# Fitting a nanobody to a helical face of a sugar nucleotide-binding protein

How do you grip a helical surface where small alanines lie among bulkier hydrophobic and polar side chains? A binder has to reach the low nonpolar patches without crowding their neighbors or burying polar groups unpaired. That is the problem at this site on a sugar nucleotide-binding protein from Bifidobacterium longum. All structures and binding effects here are computed rather than measured, so they may be mistaken.

Target sequence: YTDIDEFDFSDPKAYEAYDWSLYGTIINAEELSADKCEIGENHARAWTINAQGPALLSRAAKDHHVTLVHASTDKVYGADSEAKAIAPESVYGQTKAAGDIAVANAPEHYILRRSESADSRNIVDTLFQLLDSHAEYGVYAVGD

Starting nanobody: EVQLVESGGGLVQAGGSLRLSCVASGIGANIDAMAWYRQPPGNERDWVATIIGRFTNYADSVKGRFTVSRDNAKNTLYLQMNSLEPEDTATYYCWDFENVIWGQGTLVTVSS

In silico complex, binder last:
């Protein structure tokens, strides 16, 4: 697995120079945090990091036949989260929902929508369970 | 394959208005999750506005002046730009989050 914490999502040339054939699975956990997204001067950064970045990564994963694992949030759901309807109420939720829509364009993807109580161990455990079971690509809840 | 084609750009005096269009075509085309970006001459492409389902959001620099909307029957996304300023001069691109594709852009020049 490859962690992309040193990859510049905002630079299209970084995608062209990267040798995607060296990777089978990419794990994207990059985001602008929820509290920062709600600060007005950060809105453009929120759309760049949380939405455009995953979109560019999704295209690279599709073009190079790489499985994409994307860390997302249950904040993409509305107040009635049991309905599982995309209806975000915050800039964080809106930008993450846009990123999820873009990630779904990659044929081989897992979108892990975590609750606020979930930690990195929950994410890792869920990912290993999905990979071990050869789970269908798609959206999965992480946490309680 | 989905294609996005922007139009409606041109030269306009400061304080003027333009309406940009972005027509989506091809198998799988829809305009449910879309955004407008712009690239000023010699600069990076900047986020302008997003429309996803019923939600819209705008960059601070354009709030109150620009309005994004869509006509689903025509698969067309619009950007109504009012009270244009010289700093709004840029090539405007539409972006499709679902299909992960850019349009070719339409140039807007705002003169003093």
């Amino acid at each position: 697995y490859t962690d992309i914490d040193e990859f510049d999502f905002s630079d299209p040339k970084a995608y062209e120079a990267y040798d995607w054939s060296l990777y089978g699975t990419i794990i994207n956990a990059e985001e602008l945090s929820a509290d920062k997204c709600e600060i007005g001067e950060n809105h453009a950064r929120a759309w760049t990091i949380n939405a455009q970045g995953p979109a560019l990564l999704s295209r690279a994963a599709k073009d190079h036949h790489v499985t994409l694992v994307h860390a997302s949030t249950d904040k993409v759901y509305g107040a009635d989260s049991e309905a599982k309807a995309i209806a975000p109420e915050s800039v964080y939720g809106q930008t993450k929902a846009a990123g999820d829509i873009a990630v779904a364009n990659a044929p081989e993807h897992y979108i892990l929508r975590r609750s606020e109580s979930a930690d990195s161990r929950n994410i890792v455990d869920t990912l290993f369970q999905l990979l071990d079971s050869h789970a269908e690509y798609g959206v999965y809840a992480v946490g309680d | 394959e989905v294609q996005l084609v922007e139009s409606g750009g041109g030269l306009v005096q400061a304080g003027g208005s333009l309406r940009l269009s972005c027509v989506a075509s091809g198998i799988g085309a829809n305009i449910d999750a879309m955004a407008w970006y712009r690239q000023p001459p010699g600069n990076e492409r900047d986020w302008v506005a997003t429309i996803i389902g019923r939600f819209t959001n705008y960059a601070d620099s354009v709030k109150g002046r620009f309005t994004v909307s869509r006509d689903n029957a025509k698969n067309t996304l619009y950007l109504q730009m009012n009270s244009l300023e010289p700093e709004d001069t840029a090539t405007y691109y539409c972006w499709d989050f679902e299909n992960v594709i850019w349009g070719q852009g339409t140039l807007v020049t705002v003169s003093s």

Each candidate is built on the template, meaning the best design so far, and compared with it. Substitutions are always in the nanobody.

## The loops around target W47 and I101

The first candidate combines F to G at position 55 in CDR2 with F to L at position 97 in CDR3. F55 rests against target A87 and P88, and F97 against target W47, A51 and A98. Predicted binding is much weaker. G55 has no stable partner, L97 reaches only target A98, and the nanobody's framework W47 loses target H43 and A44. Lost aromatic surface is a plausible cause, though the substitutions cannot be judged separately.

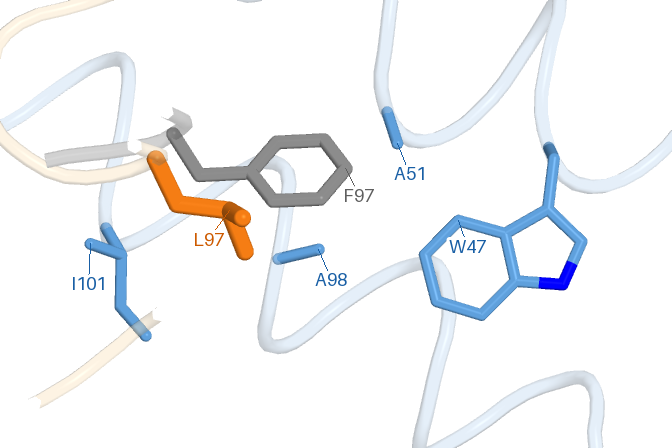
F to L at position 97, with the old side chain gray, the new one orange, and target W47, A51, A98 and I101 blue. Dashes in these pictures mark polar contacts in a single prediction; some don't hold up in repeat predictions, and the text doesn't count them.

In CDR1, A to H at position 33 replaces a methyl group touching target I101. This is computed to be unfavorable. H33 still meets I101, but nanobody I52 loses target W47, suggesting that the ring displaces the neighboring loop.

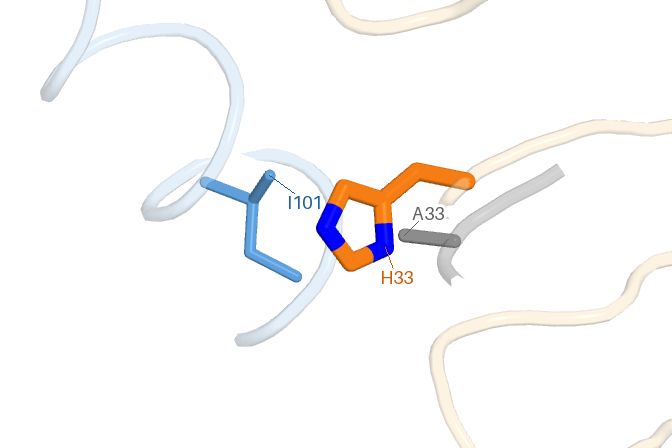
A to H at position 33, beside target I101.

Next come T to L at position 50 in CDR2 and F to V at position 97. Both original residues contact target W47, and F97 also covers target A51 and A98. The pair is predicted to diminish binding greatly. No reliable bound arrangement emerges, so there are no contacts to explain why.

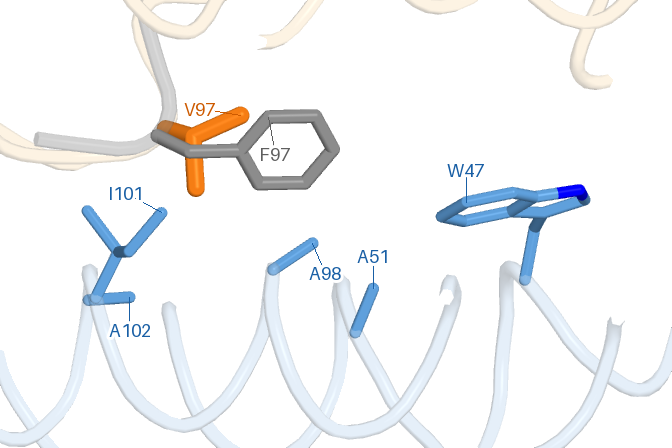
F to V at position 97, with target W47, A51, A98, I101 and A102.

N to D at position 57 alters a CDR2 residue that hydrogen-bonds to target Q94. Predicted binding is stronger, and this candidate replaces the starting sequence as the template. D57 lies against target H43 and W47 and hydrogen-bonds to both, probably because a carboxylate is a good acceptor for their ring NH groups. CDR3 contacts also shift, with F97 trading target A98 for Q52.

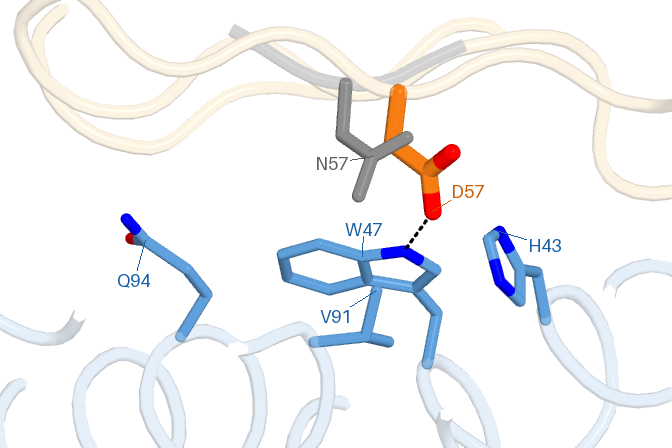
N to D at position 57, with target H43, W47, V91 and Q94.

## CDR3 and its neighbors along the helices

Nanobody E98 leans on target I101. Substituting E to V at position 98 is expected to reduce affinity. Valine touches the same residue, so the contacts leave the loss unexplained.

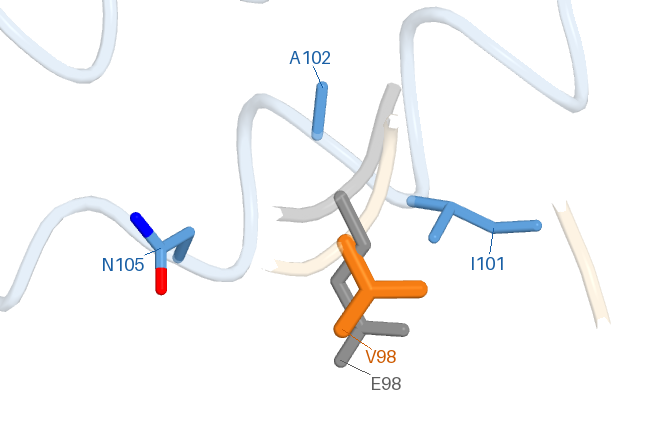
E to V at position 98, near target I101, A102 and N105.

Another candidate joins T to F at position 50 with W to I at position 95. In the template, T50 meets target W47 and CDR3's W95 meets target Q52. The combination is computed to be strongly unfavorable, and the nanobody cannot be placed with confidence. Crowding at 50 or loss of the broad ring at 95 could be responsible, but both are guesses.

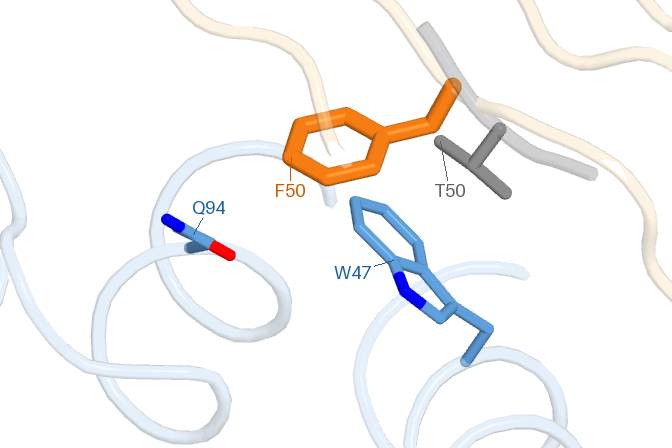
T to F at position 50, with target W47 and Q94.

Within CDR3, F to L at position 97 is paired with V to I at position 100. F97 currently spans target W47, A51 and Q52, while V100 touches target A55, L56 and R59. Predicted binding is far weaker. L97 contacts only target A98, and I100 keeps A55 and R59 but loses L56. Leucine seems unable to cover the surface that the phenyl ring does, although I100 may share the blame.

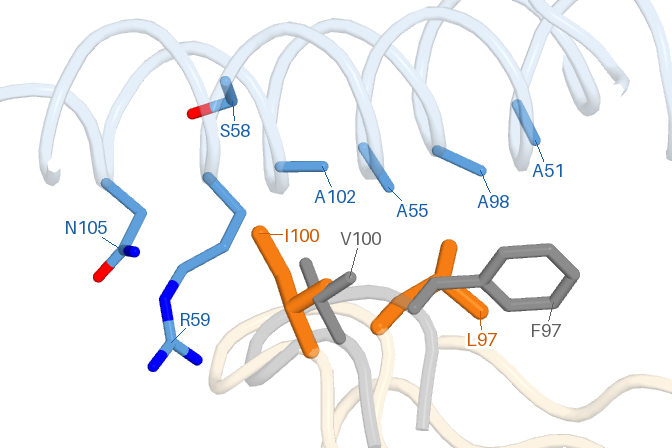
V to I at position 100 and F to L at position 97, with target residues including A51, A55, R59 and A98.

D to S at position 57 comes with N to G at position 99. D57 hydrogen-bonds to target H43 and W47, whereas N99 only grazes target R59. Together they are predicted to diminish binding. S57 touches target W47 without those hydrogen bonds, and G99 has no lasting contact. The missing carboxylate is the likelier cause, given the earlier result for aspartate alone.

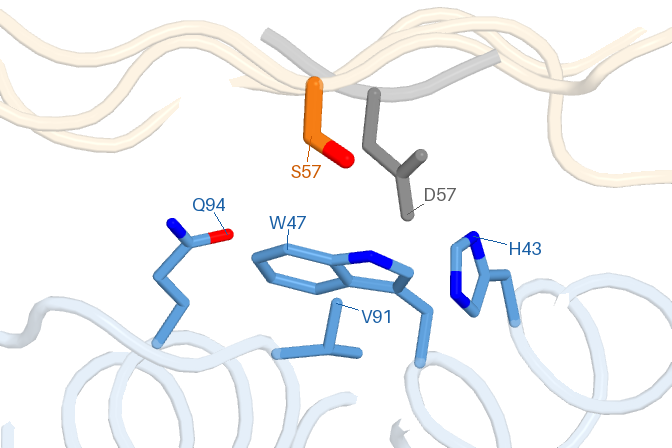
D to S at position 57, with target H43, W47, V91 and Q94.

## From the target's P88 loop across to N105

In CDR2, I to V at position 52 and F to S at position 55 both shrink side chains. I52 contacts target W47 and A98, and F55 now sits against target W47 and Q94. The pair is expected to enhance affinity, and both substitutions join D57 in the template. V52 keeps the same partners, while S55 touches Q94 and hydrogen-bonds to the backbone of target P88. Nanobody A33 gains target I101 and F97 regains target A98, so the trimmed loop may let the nanobody settle closer.

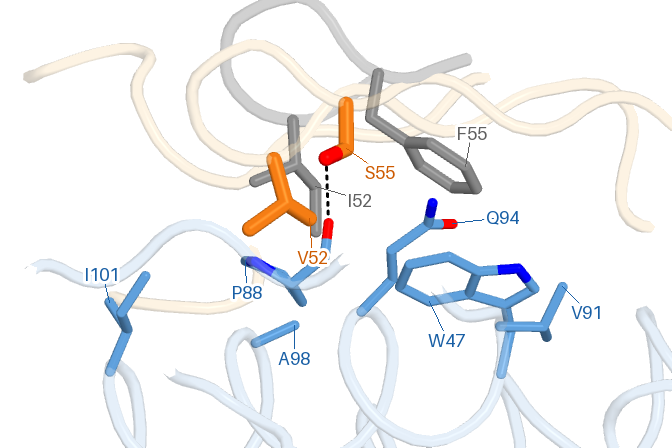
I to V at position 52 and F to S at position 55, with target residues including W47, P88, Q94 and A98.

The next candidate carries F to V at position 97 and V to Q at position 100. F97 covers target W47, A51, Q52 and A98, and V100 lies against target A55, L56 and R59. This is predicted to diminish binding sharply. Of those partners, V97 retains only A98 and Q100 only A55, which points to lost hydrophobic packing across CDR3.

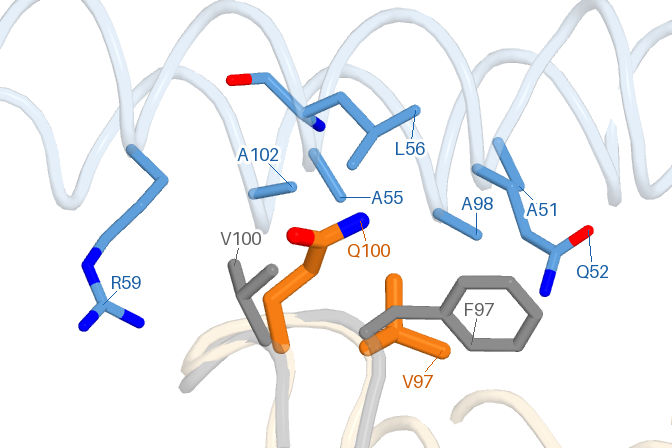
V to Q at position 100 and F to V at position 97, with target residues including A51, Q52, A55, L56, R59 and A98.

E to V at position 98 returns on the current template, where E98 touches target I101 and its backbone hydrogen-bonds to target N105. Predicted binding is weaker. V98 keeps the backbone bond and rests on N105, but it leaves I101, and F97 loses target A98. The short, branched side chain may seat this loop less well.

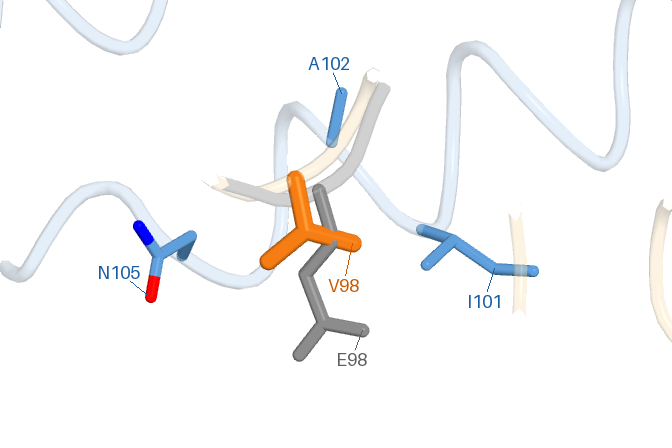
E to V at position 98, alongside target I101, A102 and N105.

T to G at position 50 and G to L at position 53 redistribute bulk within CDR2. T50 contacts target W47, while G53 has no consistent partner. The result is computed to be favorable and becomes the template. G50 hardly reaches W47, L53 picks up target I86, and V52 leaves W47 while gaining target Q94 and A97. Extra room near the tryptophan, the new hydrophobic contact, or both could account for the gain.

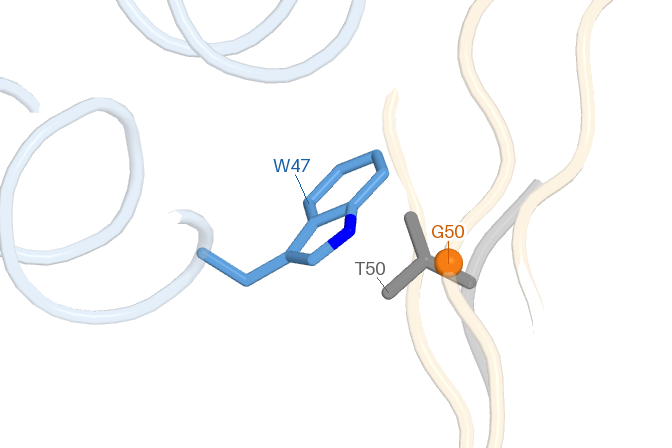
T to G at position 50, beside target W47.

## The flanks at target R59, I101 and P88

E to M at position 98 is tested with V to L at position 100. E98 contacts target I101 and N105, V100 contacts target A55 and R59, and their backbones hydrogen-bond to N105 and R59 respectively. These substitutions are expected to reduce affinity. L100 preserves its interactions and adds target L56, but M98 loses I101 and the backbone bond, merely resting on N105. That makes position 98 the more likely source of the loss.

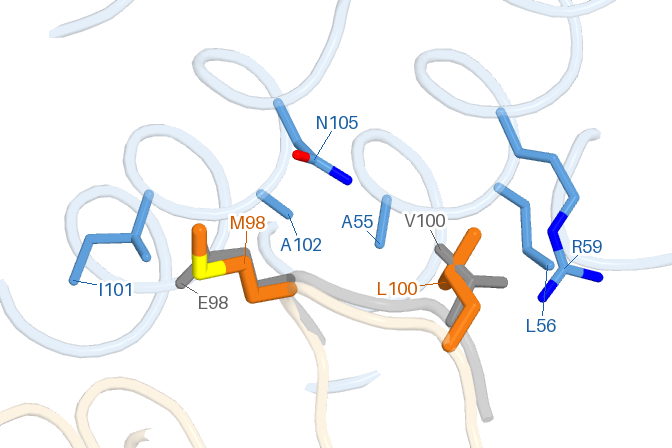
V to L at position 100 and E to M at position 98, with target A55, L56, R59, I101, A102 and N105.

N to Y at position 99 changes a residue whose backbone hydrogen-bonds to target R59. Predicted binding is essentially unchanged, so the template keeps N99. Y99 only brushes target R59 and N105, suggesting that this side chain contributes little.

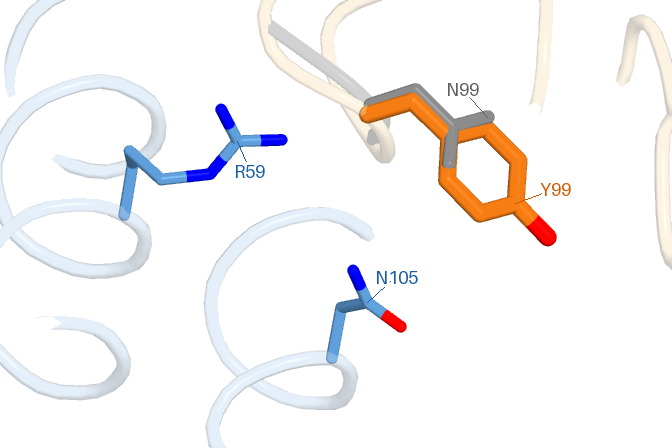
N to Y at position 99, with target R59 and N105.

A to V at position 33 accompanies E to I at position 98. A33 touches target A98 and I101, while E98 touches target I101 and N105 and bonds to the latter through its backbone. The computed effect is about neutral, and neither substitution is kept. V33 holds the same partners and I98 retains only I101. New contacts, from nanobody L53 to target I101 and nanobody D60 to target G40, may offset the loss of N105.

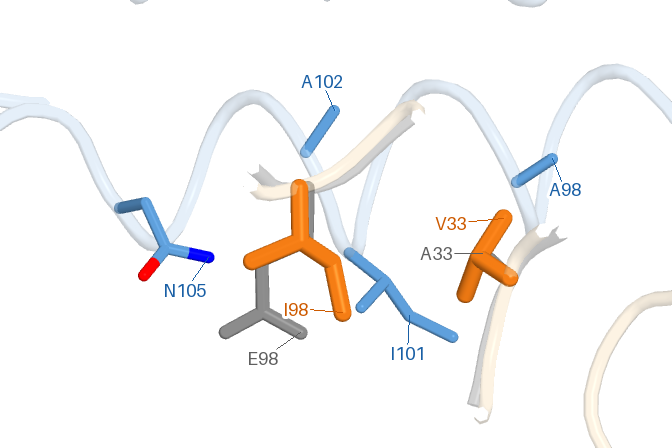
E to I at position 98 and A to V at position 33, with target A98, I101, A102 and N105.

Back in CDR2, I to L at position 51 is combined with S to Y at position 55. I51 scarcely reaches target W47, while S55 contacts target P88 and Q94 and now hydrogen-bonds to Q94. Expected affinity stays about the same, and the template stands. L51 remains marginal, and Y55 lies against target A87, P88 and Q94. Its added surface may compensate for the hydrogen bonds to Q94 lost from both position 55 and the nanobody's T56 backbone.

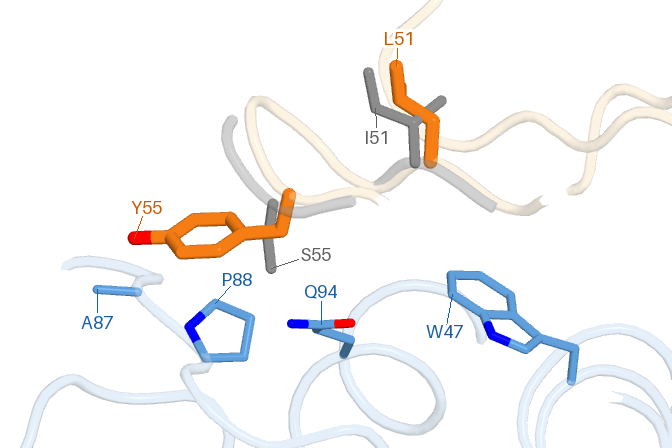
S to Y at position 55 and I to L at position 51, with target W47, A87, P88 and Q94.

## The interface as a whole

The best design carries G50, V52, L53, S55 and D57. Its predicted binding is much stronger than the starting nanobody's, and its interface is modelled with confidence.

Final nanobody: EVQLVESGGGLVQAGGSLRLSCVASGIGANIDAMAWYRQPPGNERDWVAGIVLRSTDYADSVKGRFTVSRDNAKNTLYLQMNSLEPEDTATYYCWDFENVIWGQGTLVTVSS

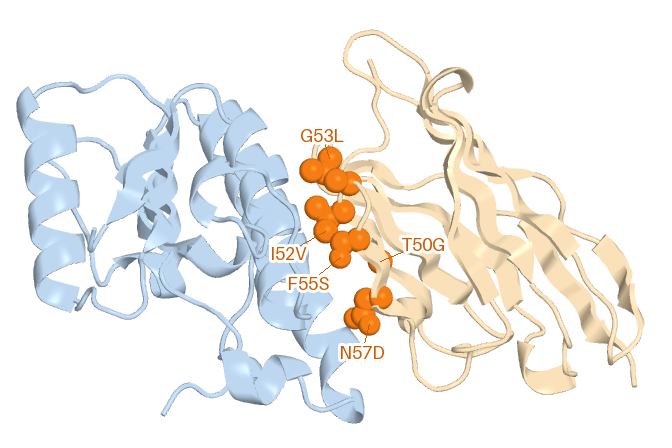
The final complex, with the target pale blue, the nanobody pale orange, and side chains that differ from the start as orange spheres.

The predictions favor an aspartate at nanobody position 57 to pair with target H43 and W47, and a phenylalanine at 97 to span target W47, A51 and Q52. Every candidate with leucine or valine at 97 fares far worse, though each also carries another substitution. Nanobody Y37, W47 and W95 support this core, while E98 and V100 extend it to target I101, N105, A55 and R59.

In CDR2, the favored pattern is glycine at 50, a compact hydrophobe at 52, leucine at 53 reaching target I86, and serine or tyrosine at 55, all on evidence from paired substitutions. Position 99 appears tolerant. The predictions argue against histidine at 33 and valine at 98 and, less directly, against bulky residues at 50 or giving up the carboxylate at 57 or the aromatic ring at 97.